A methionine at the very start of the target chain lies among several loops of an antibody Fv, and a nearby stretch rich in acidic residues forms the other main feature of the site. The target is a ZP domain-containing protein from an unclassified Anaerocolumna, or possibly one domain of it. All structures and changes in binding described here come from computation, not from measurement.

The target sequence is: MNTGIDVVAAFNPIGDIRPVYVRIEDENHVLKTCKIENVTNKKTEKYSGINAVLFSCSVQYDSQTKEIRLRFYCDSHKWVLVI

The starting Fv is: VH: EVQLVESGGGLVQPGGSLRLSCAASGFDISRYSIHWVRQAPGKGLEWVAVVDIPEGDINYADSVKGRFTISADTSKNTAYLQMNSLRAEDTAVYYCSRINFVLGGSLAYWGQGTLVTVSS VL: DIQMTQSPSSLSASVGDRVTITCRASQDIGDYLAWYQQKPGKAPKLLIYSADKLKSGVPSRFSGSRSGTDFTLTISSLQPEDFATYYCQQYDSSRLPYTFGQGTKVEIK

Structure prediction before any mutation:
């Protein structure tokens, strides 16, 4: 099941989006701002008939690198953390 | 502090209806999936339903499909389980639960449960 | 649906004993397995997630392991507060419903 998350994103001059920062909860629901260290894959998809972009990323979380996936819904501008 | 508090349990006759509530505090339910898990007296745990509020997906166990409806009201930070056509085998303590991503997406937060008894 | 076959259904043990509880998944679930502890009248408490990861605040005498579709919870030296019922659960959200083992009641000998 997926989690709605806050993301700071950037667009390049031709309109391509990339995530830059995400907020991830810890075990106690303290939200931590984490920098995206690398985007290793980017895939355009239709998820349930809705245009989306799936990003495979690494983030620095508590001095450890974690692999995460983010889905961006193009029309609504929503981000979810894909588990 | 994350809390989940179930309510709405009670005694009901077979064929009756109840609505359970799962009131959340300390977090915004619009960001998470909310699950219902039940436990019949002296028995094990059985997963019942999920509402994935961020993406709007809903799923049910086959044992309750067509009789139970899960929903959420994000303005009240509350999830609901509408239980119709109740049967004796629906007698259980009903828990609501929430995932945590850094715990692998496992069910990390649980309420204390509310008892539903279906009996003549 | 994925069946979780948990064994034993109950066991008796003394304080200080090493206790081992097993679950077998009927299909590959990867590492999407959790272990819960439940005491009478209480909600389940998460101990282990992702098959072998210990939740913060859970004593280090608890450990989990995986071999294929076989999963094990081990308590290295049983303490008085560990007398409870333990459940495994698969939680692969691509494979709903989530399913639990039938439970293992750990009792004082």
């Amino acid at each position: 099941m997926n989690t709605g998350i806050d993301v700071v994103a950037a667009f390049n001059p031709i309109g391509d989006i990339r995530p830059v920062y995400v907020r991830i909860e810890d075990e106690n629901h303290v939200l931590k701002t984490c920098k995206i260290e690398n985007v290793t894959n980017k895939k355009t998809e239709k998820y349930s008939g809705i245009n989306a972009v799936l990003f495979s990323c690494s983030v620095q979380y508590d001095s450890q690198t974690k692999e995460i996936r983010l889905r961006f819904y193009c029309d609504s501008h929503k981000w979810v953390l894909v588990i | 502090e994350v809390q989940l508090v179930e309510s709405g349990g009670g005694l009901v006759q077979p064929g009756g209806s109840l609505r359970l509530s799962c009131a959340a505090s300390g977090f915004d339910i619009s960001r998470y999936s909310i699950h219902w898990v039940r436990q019949a007296p002296g028995k094990g745990l059985e997963w019942v339903a999920v509402v994935d509020i961020p993406e709007g997906d809903i799923n049910y166990a086959d044992s309750v499909k067509g009789r139970f409806t899960i929903s959420a009201d994000t303005s009240k930070n509350t999830a609901y389980l509408q239980m119709n056509s109740l049967r004796a085998e629906d007698t259980a303590v009903y828990y609501c639960s929430r995932i945590n991503f850094v715990l692998g997406g496992s069910l990390a937060y649980w309420g204390q449960g509310t008892l539903v008894t279906v009996s003549s | 649906d994925i069946q979780m076959t948990q064994s034993p259904s109950s066991l008796s043990a003394s304080v200080g004993d090493r206790v081992t509880i097993t679950c077998r998944a009927s299909q590959d679930i990867g590492d999407y397995l959790a272990w819960y502890q439940q005491k009478p009248g209480k909600a389940p408490k998460l101990l282990i997630y992702s098959a072998d990861k210990l939740k913060s605040g859970v004593p280090s005498r608890f450990s989990g392991s995986r071999s294929g579709t076989d999963f094990t919870l081990t308590i290295s030296s049983l303490q008085p507060e560990d007398f409870a019922t333990y459940y495994c659960q698969q939680y692969d959200s691509s494979r709903l419903p989530y399913t639990f083992g039938q439970g293992t009641k750990v009792e004082i000998k």

Residues are numbered sequentially along each chain, not by an antibody scheme. Binder residues are marked HC (heavy chain) or LC (light chain), and unmarked residues belong to the target. In the starting model, Met1 is enclosed by both chains, CDR-H3 lies along Glu25, Asp26 and Glu27, and CDR-H1 reaches from Gly4 to His29.

## Trial 1: HC Asn100

HC N100L replaces a CDR-H3 asparagine that rests against Glu25 and hydrogen-bonds to the backbone of Asp26. For this variant, binding to the target probably improves, and it becomes the working design. The leucine lies against both Glu25 and Glu27, although CDR-H1 loses some contact with Glu25 and His29. Covering the nonpolar stems of the glutamates may be worth more than the lost hydrogen bond.

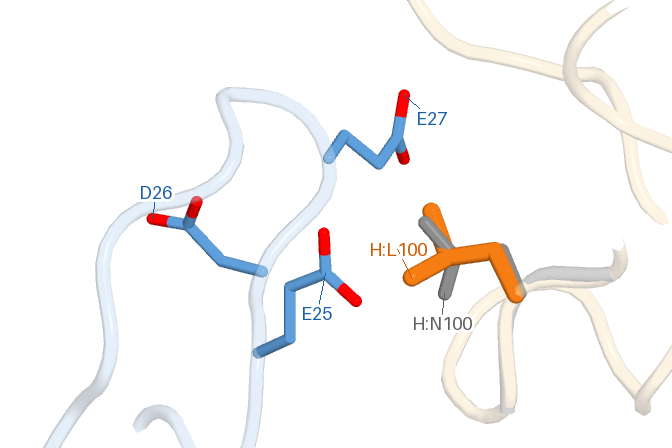
HC N100L beside Glu25, Asp26 and Glu27, with the old side chain gray, the new one orange and target residues blue. Throughout, dashed lines are the polar contacts of just the one model drawn; the text goes by what most predictions agree on, which may be fewer bonds.

## Trial 2: HC Gly104 and Tyr109

HC G104S/Y109V alters a glycine that grazes Ile83 and a tyrosine that hydrogen-bonds to the Glu27 backbone. The variant is predicted to perform far worse than the working design and is discarded. No reliable binding geometry emerges. Valine cannot make the tyrosine's bond, and serine may restrict the CDR-H3 backbone, but the two effects cannot be separated.

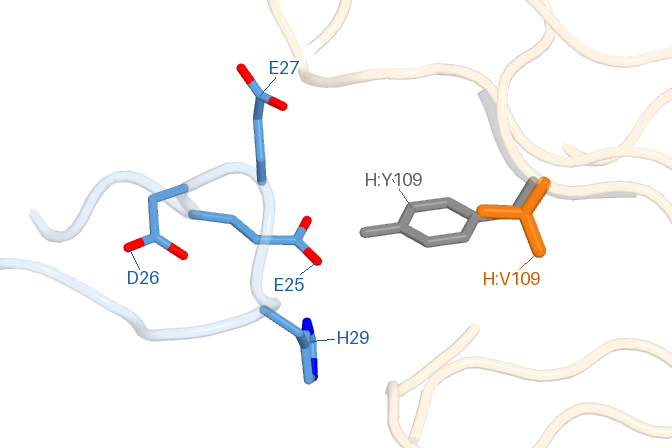
HC Y109V, overlaid on the earlier pose, near Glu25, Asp26, Glu27 and His29.

## Trial 3: LC Ser56

LC S56N lengthens a CDR-L2 residue that is only just in contact with Glu27. In this binder, the mutation is not expected to alter binding appreciably, so the serine stays. Asparagine rests against Glu27 and hydrogen-bonds to it, but such a bond may merely replace one with water.

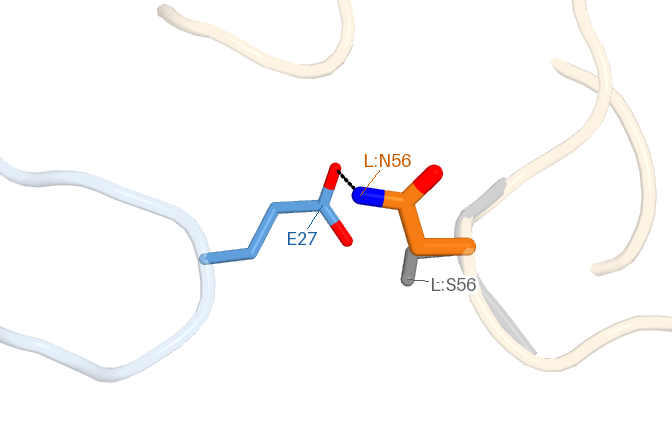
LC S56N next to Glu27.

## Trial 4: HC Glu55 and LC Tyr98

HC E55R is combined with LC Y98H. The glutamate forms a salt bridge with Arg71, hydrogen-bonds to Asn2 and Tyr73, and also touches Tyr47 and Val80, whereas the tyrosine only brushes Met1. Binding probably deteriorates, and the pair is dropped. The arginine engages only Tyr47, and the histidine remains marginal to Met1. Reversing the charge beside Arg71 is the likelier cause, though it is not tested alone.

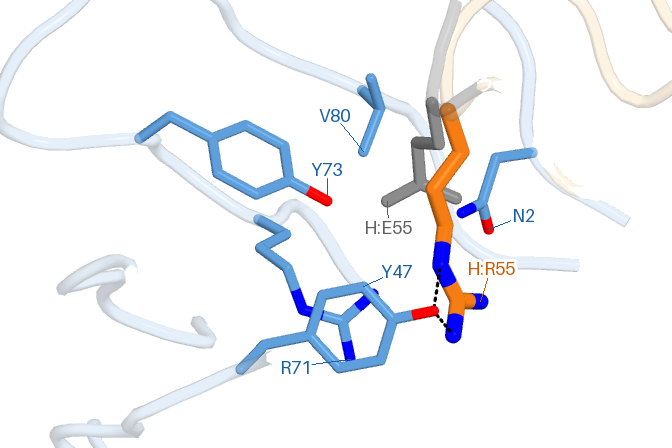
HC E55R among Asn2, Tyr47, Arg71, Tyr73 and Val80.

## Trial 5: HC Glu55 and Arg98

HC E55L/R98K changes the same glutamate, with its links to Asn2, Arg71 and Tyr73, along with the arginine that pairs with Glu25. Against the target, the variant is computed to perform far worse, and it is set aside. The model finds no convincing placement for it. Leucine cannot sustain the polar network, and lysine keeps the positive charge but has less reach than arginine, so two anchors may weaken together.

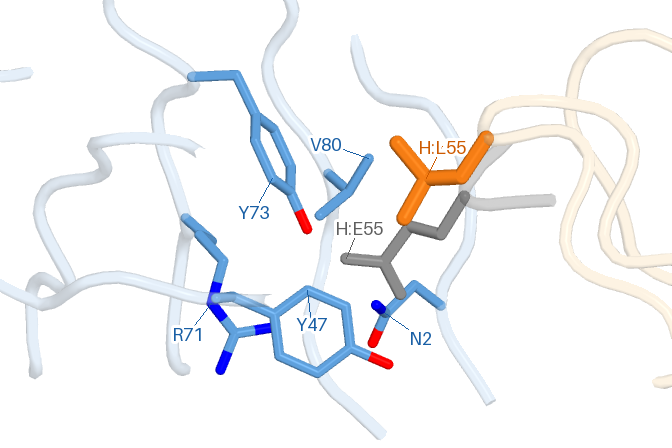
HC E55L with Asn2, Tyr47, Arg71, Tyr73 and Val80.

## Trial 6: HC Leu103 and LC Ser56

HC L103R and LC S56T both face Glu27, which the leucine lies against and the serine scarcely reaches. Together they sharply reduce predicted binding, and neither is kept. The complex is too uncertain for contacts to explain the loss. Placing a positive charge near an acidic residue does not appear to guarantee a gain.

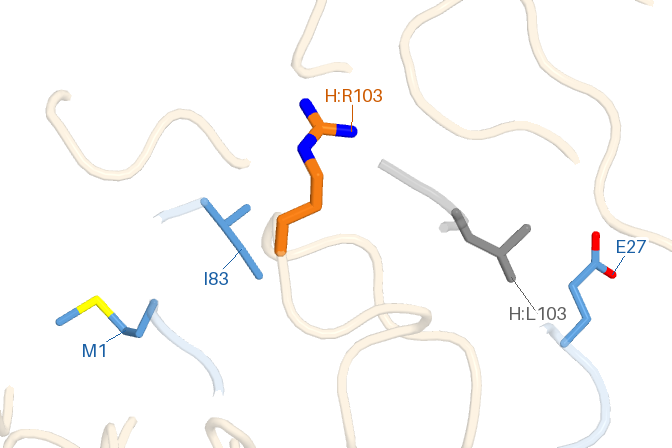
HC L103R, overlaid on the earlier pose, with Met1, Glu27 and Ile83.

## Trial 7: HC Arg31

HC R31L removes a CDR-H1 arginine that forms a salt bridge with Asp6, touches Gly4 and shares a backbone hydrogen bond with it. Binding probably persists essentially unchanged, and the working design retains arginine. Leucine preserves both Gly4 contacts while losing the salt bridge, which suggests that this charge pair contributes little.

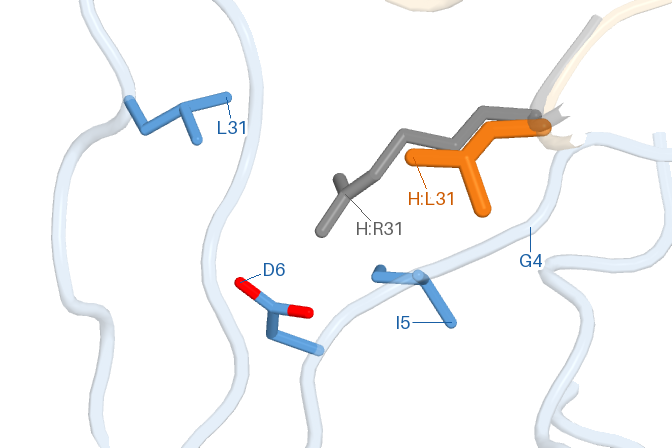
HC R31L near Gly4, Ile5, Asp6 and Leu31.

## Trial 8: HC Asp52 and Val102

HC D52N/V102I neutralizes an aspartate lying against Met1 and enlarges a valine that contacts Asp26 and Tyr61. The variant is predicted to outperform the working design and takes its place. The asparagine keeps the Met1 contact and adds a hydrogen bond to the Asn2 backbone, while isoleucine keeps the valine's partners. CDR-H1 also regains contacts with Glu25 and His29, and HC Pro54 leaves Thr3. The new bond or a fuller fit near Tyr61 could account for the gain.

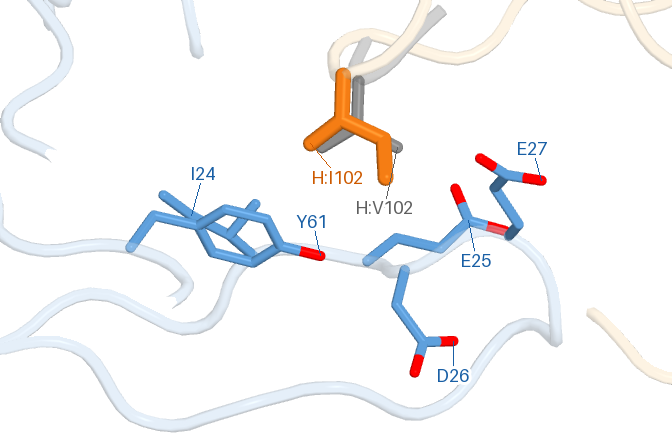
HC V102I with Ile24, Glu25, Asp26, Glu27 and Tyr61.

## Trial 9: HC Arg31 and Tyr109

HC R31Y/Y109W replaces the arginine that binds Gly4 and Asp6 and the tyrosine that bonds to the Glu27 backbone. In this binder, the pair boosts predicted binding, and both mutations are carried forward. HC Tyr31 preserves the backbone bond to Gly4, spreads across Gly4, Ile5 and Asp6, and hydrogen-bonds to Asp6. HC Trp109 gives up the Glu27 bond and settles against Glu25, which loses its hydrogen bond to HC Tyr32. Broader aromatic coverage plausibly outweighs the polar losses, although neither mutation can be credited alone.

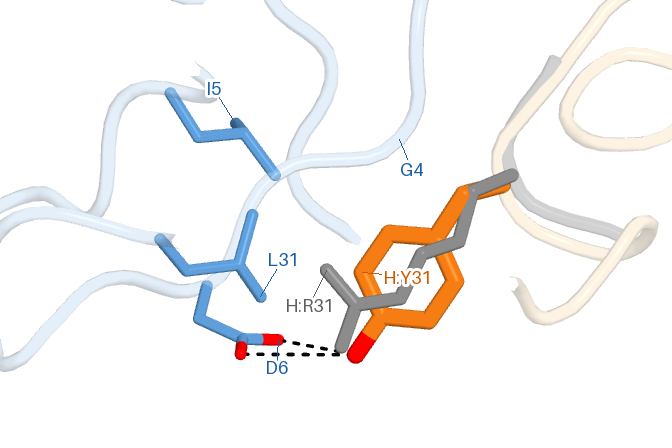
HC R31Y beside Gly4, Ile5, Asp6 and Leu31.

## Trial 10: HC Gly26 and LC Ser56

HC G26K accompanies LC S56N. At this stage the glycine's backbone hydrogen-bonds to His29, and the serine hydrogen-bonds to Glu27. Binding probably stays about the same, so the pair is not adopted. Lysine makes the same backbone bond with no added side-chain contact, and asparagine keeps the Glu27 bond with a little more packing. The mutations seem largely to reproduce what is already there.

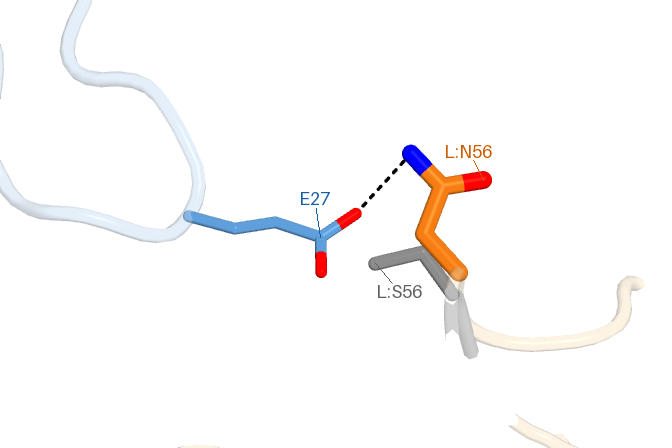
LC S56N and Glu27 of the target.

## Trial 11: HC Tyr31 and Ile102

HC Y31R/I102P restores arginine in place of the tyrosine covering Gly4 to Asp6, and puts proline where isoleucine meets Asp26 and Tyr61. The variant is predicted to fall far below the working design and is rejected. Its position on the target cannot be established with confidence. Because earlier designs accommodate the arginine, suspicion falls mainly on proline, which may distort CDR-H3.

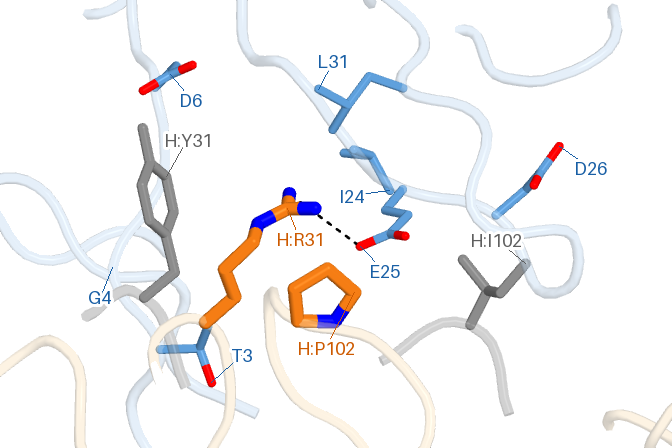
HC Y31R/I102P, with target residues including Gly4, Asp6, Glu25 and Asp26.

## Trial 12: HC Asn59 and Ile102

HC N59Q/I102S alters an asparagine at the fringe of Met1 and the isoleucine against Asp26 and Tyr61. These mutations reduce predicted binding and are not retained. Glutamine makes no consistent target contact, and serine exchanges the isoleucine's packing for a hydrogen bond to the Glu25 backbone. The loss of nonpolar bulk near Tyr61 is the more plausible explanation.

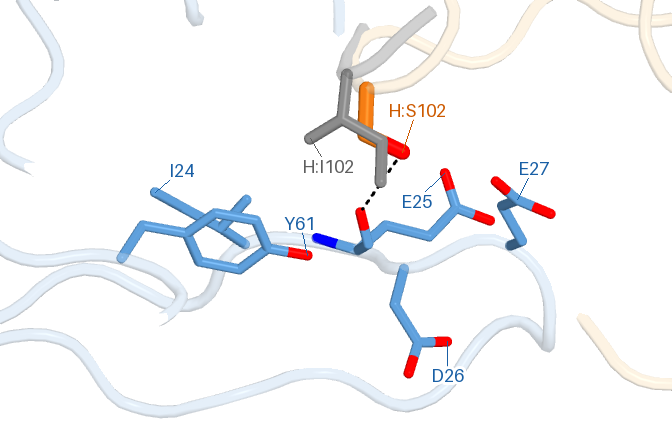
HC I102S with Ile24, Glu25, Asp26, Glu27 and Tyr61.

## Trial 13: HC Tyr32 and Asn52

HC Y32F/N52L removes polar groups from a tyrosine that contacts Thr3, Glu25 and His29 and from the asparagine that touches Met1 and bonds to the Asn2 backbone. Binding probably deteriorates greatly, and the working design stands. Phenylalanine retains only Thr3, and leucine has no lasting contact. HC Pro54 also loses Gly4, and HC Glu55 no longer rests on Asn2 or Val80. This spread suggests that CDR-H2 sits less snugly, though either mutation could be responsible.

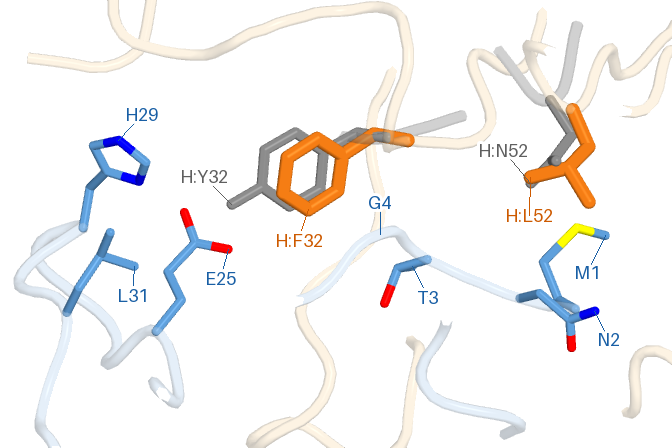
HC Y32F/N52L, with target residues including Met1, Asn2, Thr3, Glu25 and His29.

## Trial 14: LC Ser56

LC S56N is tried alone on the current working design, in which the serine hydrogen-bonds to Glu27. The variant is computed to perform on par with that design and is not kept. Asparagine again bonds to Glu27 and rests against it, while the backbone bond from HC Gly26 to His29 disappears. The two small polar residues appear interchangeable here.

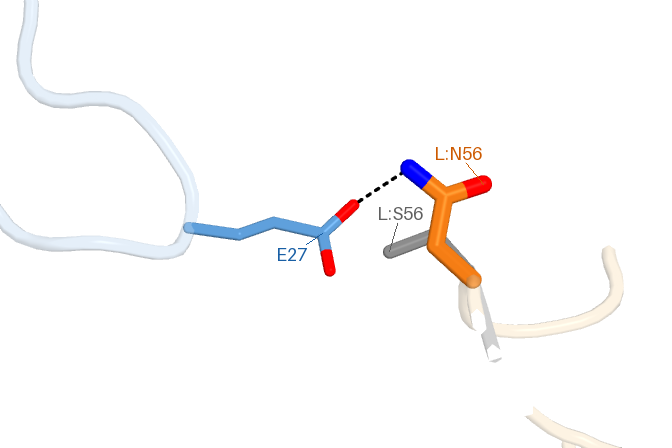
The LC S56N mutation facing Glu27.

## Trial 15: LC Pro97

LC P97L replaces a CDR-L3 proline that has no regular contact with the target. The mutation reduces predicted binding, so the proline remains. Leucine makes no steady contact either. Elsewhere, HC Tyr32 gains a hydrogen bond to Glu25 and LC Ser56 loses its bond to Glu27. These shifts do not clearly explain the result, but proline may help shape the loop beside Met1.

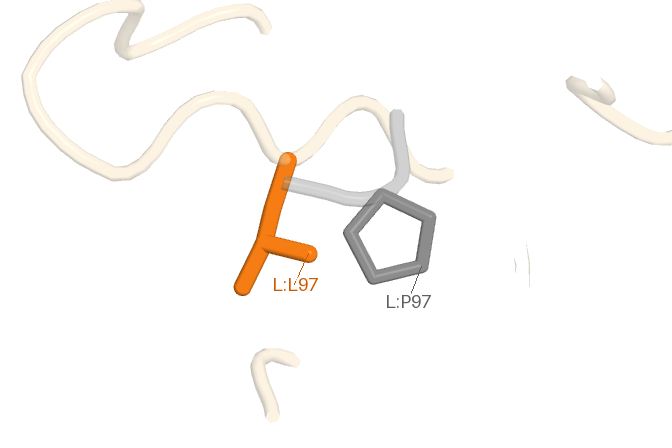
Close-up of LC P97L, with no target residue near enough to be drawn.

## What the target asks of a binder

The best design is the one from trial 9, carrying HC R31Y/D52N/N100L/V102I/Y109W. It is predicted to bind far better than the starting Fv, and its modelled interface is moderately confident.

Its sequence is: VH: EVQLVESGGGLVQPGGSLRLSCAASGFDISYYSIHWVRQAPGKGLEWVAVVNIPEGDINYADSVKGRFTISADTSKNTAYLQMNSLRAEDTAVYYCSRILFILGGSLAWWGQGTLVTVSS VL: DIQMTQSPSSLSASVGDRVTITCRASQDIGDYLAWYQQKPGKAPKLLIYSADKLKSGVPSRFSGSRSGTDFTLTISSLQPEDFATYYCQQYDSSRLPYTFGQGTKVEIK

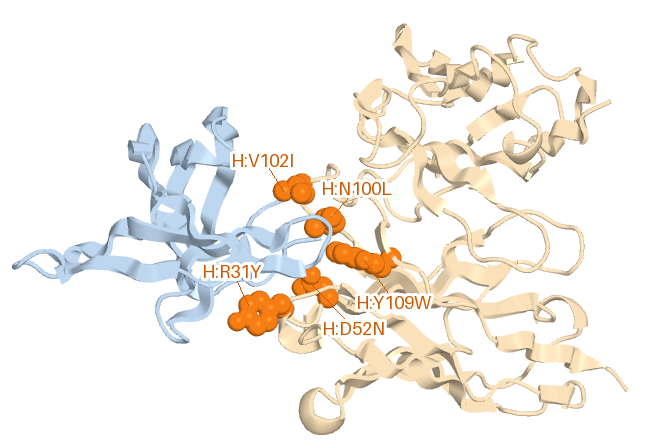
The whole final complex, with the target pale blue, the binder pale orange and the side chains that differ from the start as orange spheres.

Along the acidic stretch, the predictions favor one charge pair, HC Arg98 with Glu25, amid large nonpolar side chains: leucines at HC 100 and 103, isoleucine at HC 102 and tryptophan at HC 109. HC Phe101 contacts Ile68, Leu81 and Ile83, although its importance is untested.

Around the target's N-terminus, they favor side chains that combine packing with hydrogen-bonding groups: tyrosines at HC 31 and 32, asparagine at HC 52, and glutamate at HC 55 facing Asn2 and Tyr73. Serine or asparagine serves equally at LC 56, and the salt bridge to Asp6 appears dispensable.

The predictions disfavor replacing LC Pro97. With the caution that these mutations are seen only in pairs, they also disfavor arginine or leucine at HC 55, proline or serine at HC 102, arginine at HC 103, a small residue at HC 109, and the loss of polar groups at HC 32 and 52.